Nanobody variants against an Asp23/Gls24 family protein

The target, an Asp23/Gls24 family protein from Actinomycetes: MTTEELAQQVAAAVRAHPAVARLDGGAFGAVATYLPGRRLVGVRIGEGDEPVEVAVVLHADQPIPEVVRALRRDVSRICGGAAVDITVSDLAIPDEA

The starting nanobody, numbered sequentially along its chain: QVQLVESGGGLVQAGGSLRLSCGASGTIVILDGMGWYRQASGKQRELVASISIVGGTLYADSVKGRFTISRDNAKNTVYLQMNSLKPEDTAVYYCKAISVTGDDTYDYWGQGTQVTVSS

The two are predicted to dock like this:
Amino acid sequence: MTTEELAQQVAAAVRAHPAVARLDGGAFGAVATYLPGRRLVGVRIGEGDEPVEVAVVLHADQPIPEVVRALRRDVSRICGGAAVDITVSDLAIPDEA
Amino acid sequence: QVQLVESGGGLVQAGGSLRLSCGASGTIVILDGMGWYRQASGKQRELVASISIVGGTLYADSVKGRFTISRDNAKNTVYLQMNSLKPEDTAVYYCKAISVTGDDTYDYWGQGTQVTVSS
């Protein structure tokens, strides 16, 4: 599995999580994976013993520590037990409509 | 193209149990996440439980220890075992599934199944 394929699987799992509003690039857009012709925002696969980095916007009505633990567990399983850093860069207000 | 059909709802006395099932049908689709939401009359829909493609779970505080979510990926089916039911669990329960393809996220909702817990 290529680094690009792994990053896409991580992004899919994170975007599917009910507490996640969207992926985000973190400070200065640093959390990203380059794909042909575009950037995959919010996931960076580390080199060597570097952690996998994920940056997210969470829905505001969710229990942040529990969500972060759930995301870390899922991403680590996808990445074969790698260390995972989760950054919550913002909170989204639920749609009132 | 995914259709979700819930079953297993009904009327039960407080302290009882129910098991909800939600099957997905349609075009071959990888479901990256599945879960259950509920909406009591006059209230907003709330997350009850979710389960990821790798089996990670998340529960609302109000149901922890009483409800258990599980999924059968081969059947594209998610279950909610509801034990020690209370009148405040009365609601319409909705199944939700999420498929992520490329940069797109697709949400699918069932029509809902009524759960009524009498005191």
């Amino acid at each position: 599995m290529t680094t690009e394929e792994l990053a896409q699987q991580v992004a899919a799992a994170v975007r599917a999580h009910p507490a996640v509003a969207r992926l985000d690039g973190g400070a200065f857009g640093a959390v990203a994976t380059y794909l042909p012709g575009r950037r995959l925002v919010g996931v960076r696969i580390g080199e060597g013993d570097e952690p996998v980095e994920v940056a997210v916007v969470l829905h505001a009505d969710q229990p942040i520590p529990e969500v972060v633990r759930a995301l870390r567990r899922d991403v680590s399983r996808i990445c074969g037990g790698a260390a995972v850093d989760i950054t919550v860069s913002d909170l989204a207000i639920p749609d009132e409509a | 193209q995914v259709q979700l059909v819930e079953s297993g709802g009904g009327l039960v006395q407080a302290g009882g149990s129910l098991r909800l099932s939600c099957g997905a049908s349609g075009t071959i689709v990888i479901l990256d996440g599945m879960g259950w939401y509920r909406q009591a009359s006059g209230k907003q829909r709330e997350l009850v439980a979710s389960i990821s493609i790798v089996g990670g779970t998340l529960y609302a505080d109000s149901v922890k220890g009483r409800f258990t979510i599980s999924r059968d990926n081969a059947k594209n089916t998610v279950y909610l075992q509801m034990n020690s039911l209370k009148p405040e669990d009365t609601a319409v329960y909705y199944c939700k599934a999420i498929s992520v393809t490329g940069d797109d996220t697709y949400d699918y909702w069932g029509q809902g199944t009524q759960v009524t817990v009498s005191s």

All structures and binding outcomes here are computed predictions, not measurements.

1. True or false: swapping Y to E at position 59, in CDR2, strengthens predicted binding. True, and the variant becomes the running best. Both side chains only graze the target's E66, so the gain seems indirect. The binder's I53 and L58 pick up target A13 and V67, and its K96 hydrogen-bonds to the backbone of target P18, although its K64 loses a salt bridge to E66.

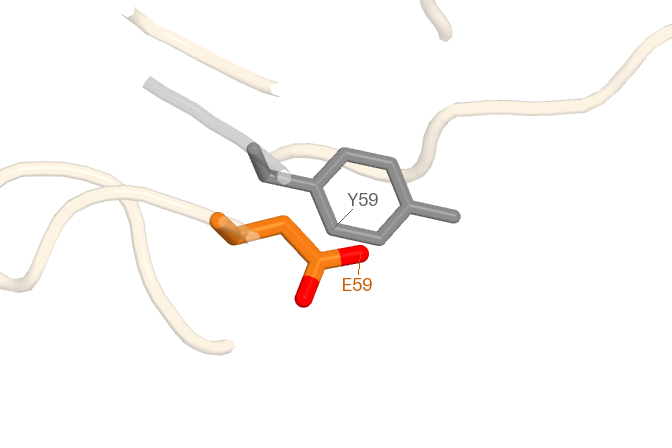
Y to E at position 59, with the old side chain gray and the new one orange; target residues, blue in these close-ups, are too distant to appear. Each close-up shows one of several predicted models, with close polar atoms joined by dashes; the text counts only contacts that most of the models share.

2. Does swapping D to N at position 32 (CDR1) and I to V at position 98 (CDR3) at least match the running best? Yes, it is predicted to surpass it, and both swaps carry forward. Neutral N32 rests against the target's A16, which the aspartate only brushed. The smaller V98 keeps A16 but gives up P18, and binder Y37 gains a hydrogen bond to target Q62. Neither swap can be credited alone.

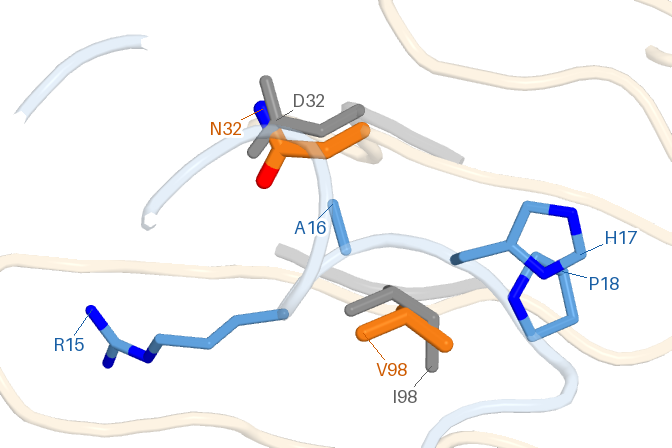
D to N at position 32 and I to V at position 98, beside target R15, A16, H17 and P18.

3. How do N to P at position 32 and L to F at position 58 (CDR2) affect predicted affinity? Not discernibly, so the running best stands. Proline still meets the target's A16, while the bulkier F58 keeps E66 and V67 and trades A70 for H17 and P63. The pose shifts and binder Y37 loses its hydrogen bonds, perhaps offsetting the new packing.

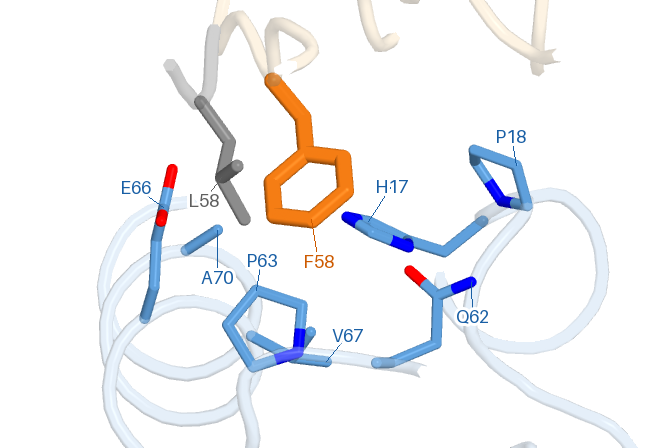
L to F at position 58, among target H17, P63, E66, V67 and A70.

4. Would you expect D to S at position 107, in CDR3, to loosen the binder's hold? No, the modelled hold tightens, making this the running best. The aspartate skimmed the target's H59, and serine has no stable partner. However, binder K96 gains a salt bridge to target D95, and binder W109 lies against that same residue. Removing a nearby negative charge may ease the approach to this acidic tail.

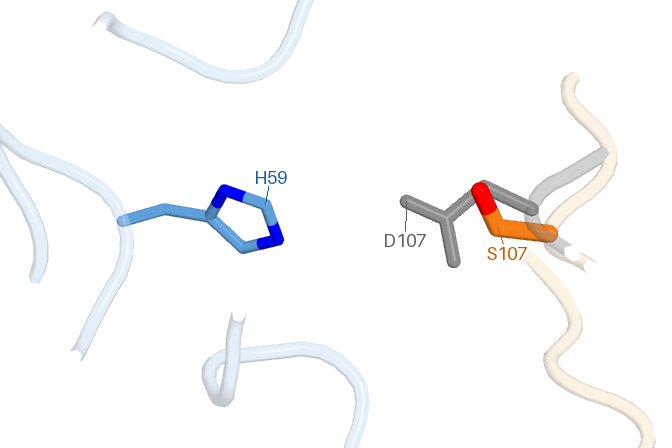
D to S at position 107, near target H59.

5. True or false: G to L at position 35 (CDR1) with D to M at position 104 (CDR3) strengthens binding. False; predicted binding gets far weaker, and both are dropped. Leucine presses on the target's P18, which glycine hardly reached, while methionine loses the backbone hydrogen bond to target R15. The pose shifts, and binder Y37 lets go of the P18 backbone. Crowding, the lost bond or both could be responsible.

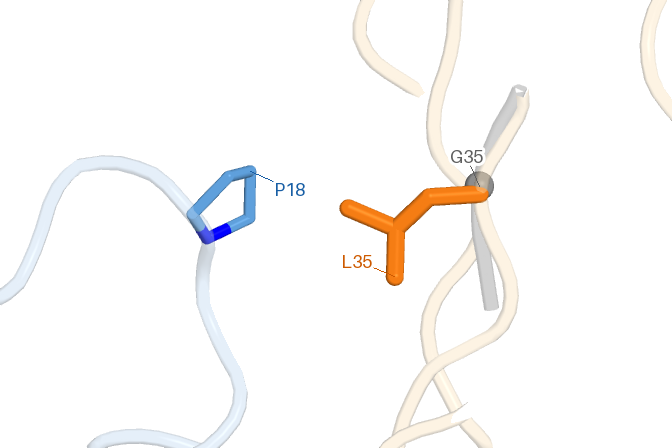
G to L at position 35 beside target P18, with the old binder laid onto the new pose.

6. Does a variant with I to Y at position 53 and L to R at position 58, both in CDR2, keep up with the running best? No, it is predicted to fall far short, with no reliable docking arrangement. I53 lay against the target's A13, and L58 against E66, V67 and A70. A large ring and a buried charge may suit these largely nonpolar spots poorly, though their effects cannot be separated.

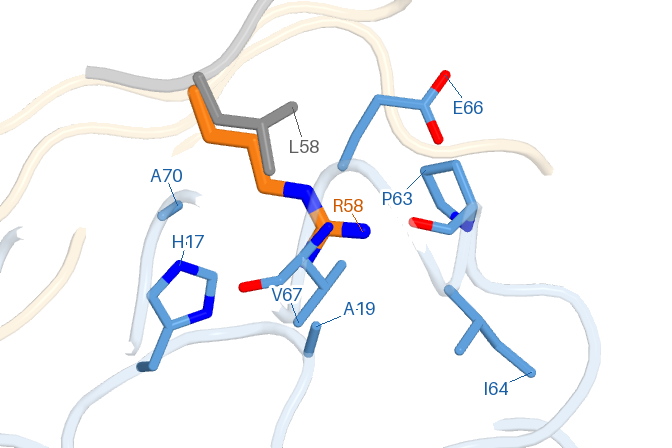
L to R at position 58, overlaid on the earlier pose near target H17, P63, E66, V67 and A70.

7. What does returning E to Y at position 59 do to affinity? Nothing discernible in the prediction, so glutamate stays. It has no lasting target contact, and tyrosine merely grazes the target's E66. The first variant's gain evidently does not depend on glutamate in this background.

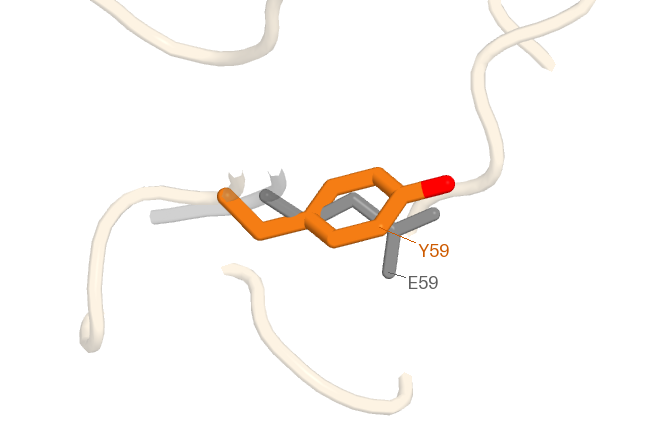
E to Y at position 59, with no target residue close enough to draw.

8. Would I to D at position 30 (CDR1), together with E to Y at position 59, loosen the hold? No, the computed hold is about the same, and neither is kept. Position 30 engages the target with neither side chain, and Y59 again only brushes target E66.

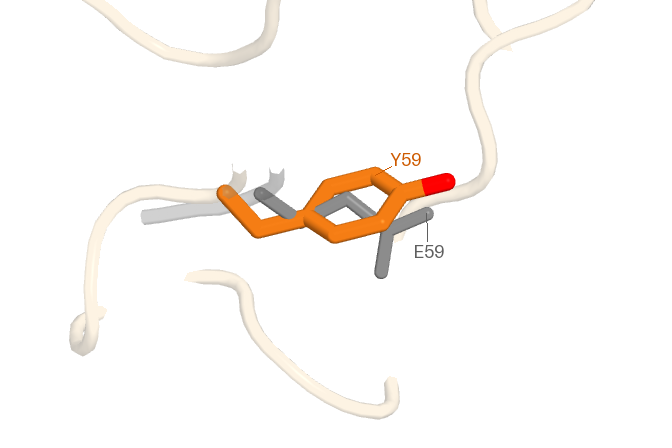
E to Y at position 59, with no target residue in drawing range.

9. True or false: S to D at position 52 with I to E at position 53, in CDR2, strengthens binding. False; predicted binding is far weaker, and no trustworthy pose emerges. S52 hydrogen-bonded to the target's D74, which would probably repel an aspartate. Glutamate also puts a charge where isoleucine covered nonpolar target A13. Either could do the damage.

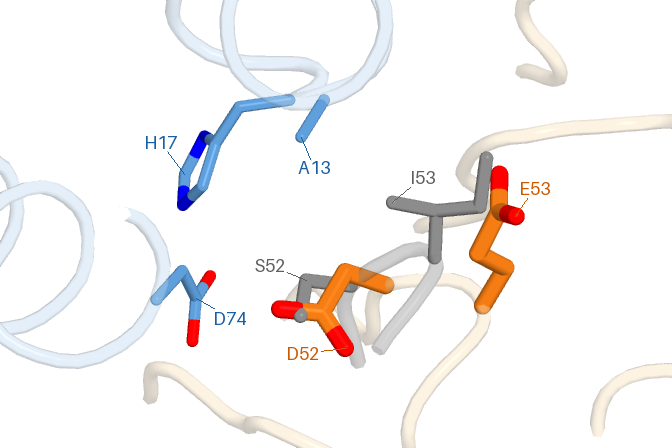
S to D at position 52 and I to E at position 53, near target A13, H17 and D74.

10. Is I to D at position 30, by itself, at least as good as the running best? Yes, it matches it in the prediction, without replacing it. Neither residue holds on to the target, which probably explains why a change from greasy to charged is tolerated.

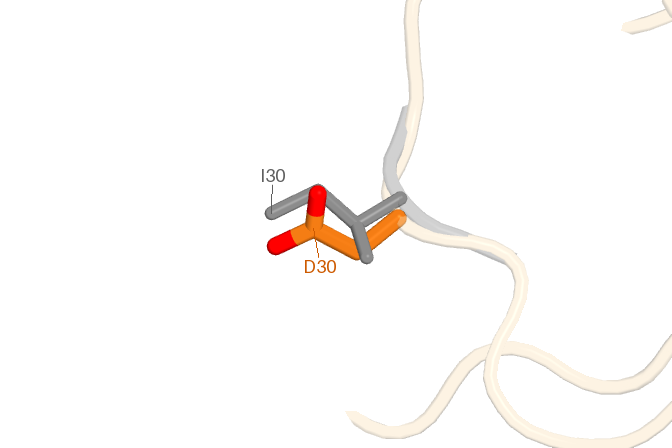
I to D at position 30, with no target residue near enough to show.

11. How does affinity respond to G to N at position 33 (CDR1) with S to K at position 52? Predicted affinity drops sharply, and the complex cannot be placed with confidence. Glycine sat at the edge of target A16 and P18, where a side chain may not fit. Lysine complements the charge of target D74 but may be too long to replace serine's short hydrogen bond.

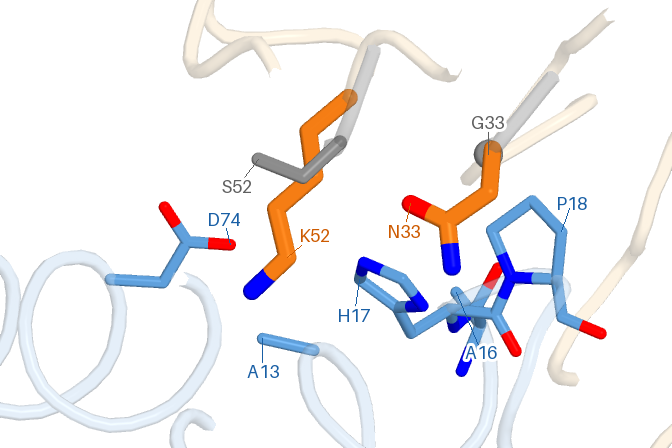
G to N at position 33 and S to K at position 52, overlaid on the earlier pose near target A16, P18 and D74.

12. Would you expect L to R at position 31, in CDR1, to loosen the hold? No, the modelled hold is essentially unchanged, and leucine stays. Neither side chain settles on the target. Elsewhere, binder V98 gains target P18 while a few other packing contacts fade, with no net effect.

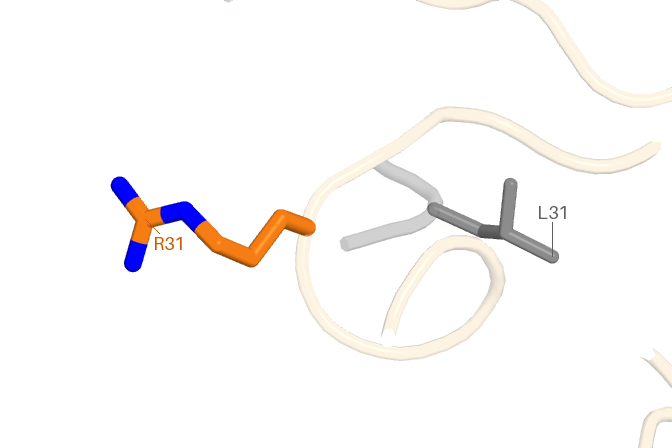
L to R at position 31, with the old binder laid onto the new pose and no target residue close by.

13. True or false: M to W at position 34 (CDR1) with E to Y at position 59 strengthens binding. True, predicted binding improves, and both swaps enter the running best. Tryptophan, like methionine, only skims the target's P18, and Y59 has no stable contact. Binder V98 gains P18 as binder N32 leaves target A16. Since the tyrosine swap was neutral alone, W34 is the likelier cause, perhaps by reshaping the packing beneath the loops.

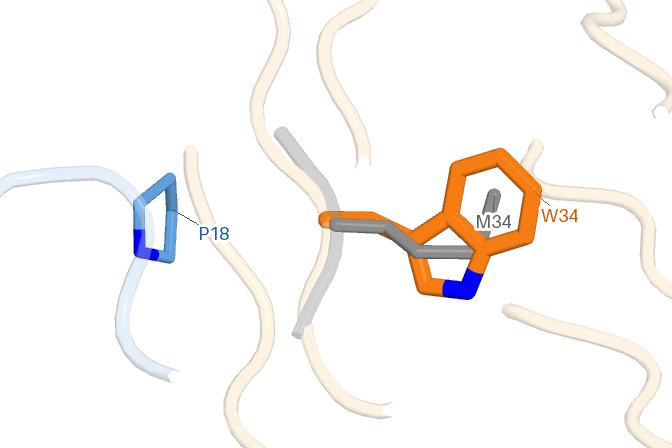
M to W at position 34, beside target P18.

14. Does reverting W to M at position 34 and V to I at position 98 keep pace with the running best? No, it is predicted to fall far short. The two positions touch the same target residues as before, but binder K96 loses its packing on target P18, D104 its backbone bond to target R15, and W109 its packing on target E96. The pair may help position CDR3, though the blame cannot be divided.

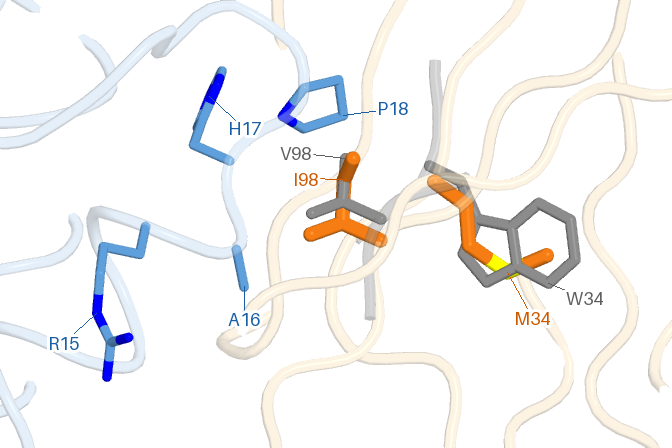
W to M at position 34 and V to I at position 98, near target R15, A16, H17 and P18.

15. What is the effect of Y to F at position 59 on affinity? None that the prediction can discern, so tyrosine remains. Its hydroxyl had no target partner to lose, and phenylalanine only grazes target E66.

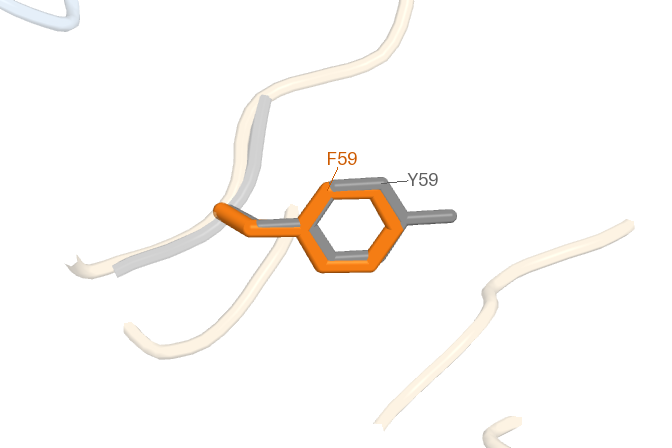
Y to F at position 59, with no target residue close enough to appear.

16. Would S to P at position 52 loosen the hold? Yes, the predicted hold loosens greatly, leaving no dependable pose. Proline cannot donate serine's hydrogen bond to target D74 and may also distort CDR2. This swap stands alone, so it points to position 52 itself as sensitive.

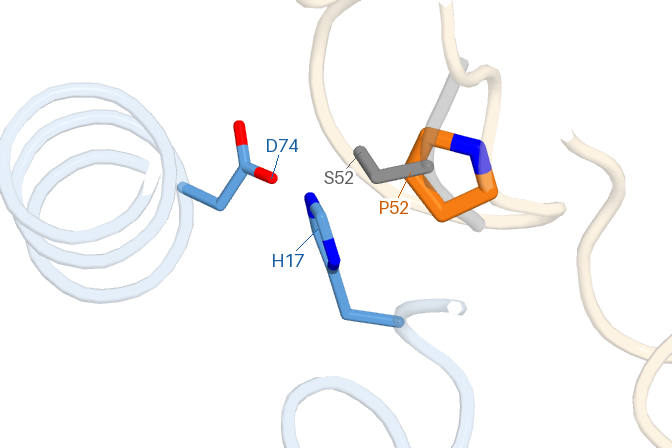
S to P at position 52, near target H17 and D74.

17. True or false: T to S at position 105, in CDR3, strengthens binding. False; predicted binding is essentially unchanged, and threonine stays. Serine rests on the target's R15 instead of hydrogen-bonding to it, and binder G102 and D104 lose their backbone bonds there. A new salt bridge from binder D103 to R15 may compensate.

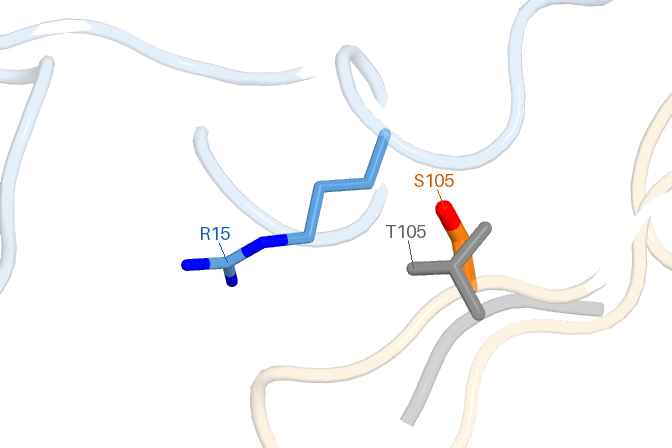
T to S at position 105, beside target R15.

18. Is Y to K at position 59 at least as good as the running best? Yes, it is predicted to match it, and is not adopted. Neither residue makes a lasting target contact, consistent with a position at the interface's margin.

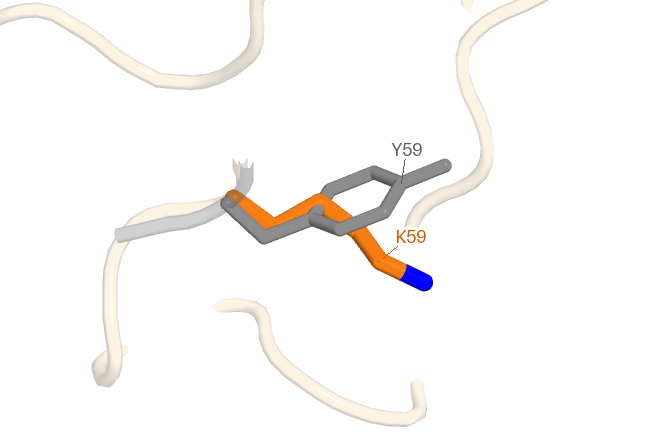
Y to K at position 59, with no target residue within drawing distance.

The overall best is variant 13, predicted to bind far better than the start, with a confidently modelled interface. It carries N32, W34, V98 and S107, with position 59 back at tyrosine: QVQLVESGGGLVQAGGSLRLSCGASGTIVILNGWGWYRQASGKQRELVASISIVGGTLYADSVKGRFTISRDNAKNTVYLQMNSLKPEDTAVYYCKAVSVTGDDTYSYWGQGTQVTVSS

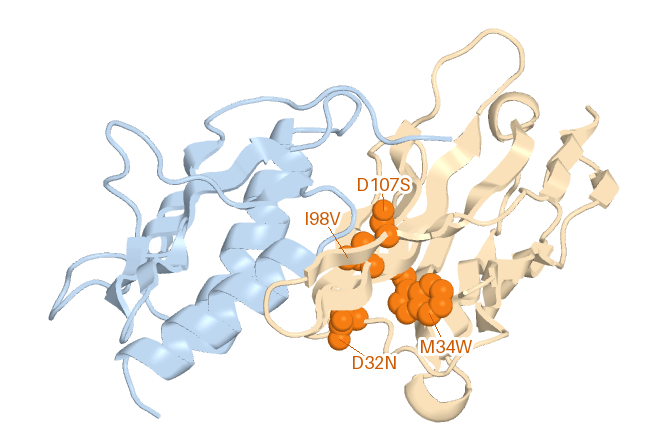
The final complex, with the target pale blue, the binder pale orange and side chains that differ from the start as orange spheres.

What does this target want from a binder? The predictions favor compact nonpolar side chains on its helical surface: binder I53 on A13, V54 on D74 and I78, L58 on V67 and A70, and V98 and V100 around A16. They also favor W34, though it hardly touches the target, and a small hydrogen-bond donor at position 52, where serine meets target D74.

Polar contacts surround this patch in the model. Binder residues 102 to 105 hydrogen-bond to target R15, and D103 pairs with target R38. Binder Y37 and K96 hold the backbone of target P18, while R45, K96 and W109 engage the target's acidic tail at D95 and E96, with serine preferred to aspartate at binder position 107.

The predictions argue against proline at position 52. Less certainly, because those swaps came in pairs, they disfavor charge at 52, 53 or 58, extra bulk at 33, 35 or 53, and methionine at 104. Binder positions 30, 31 and 59 appear tolerant and offer little consistent gain.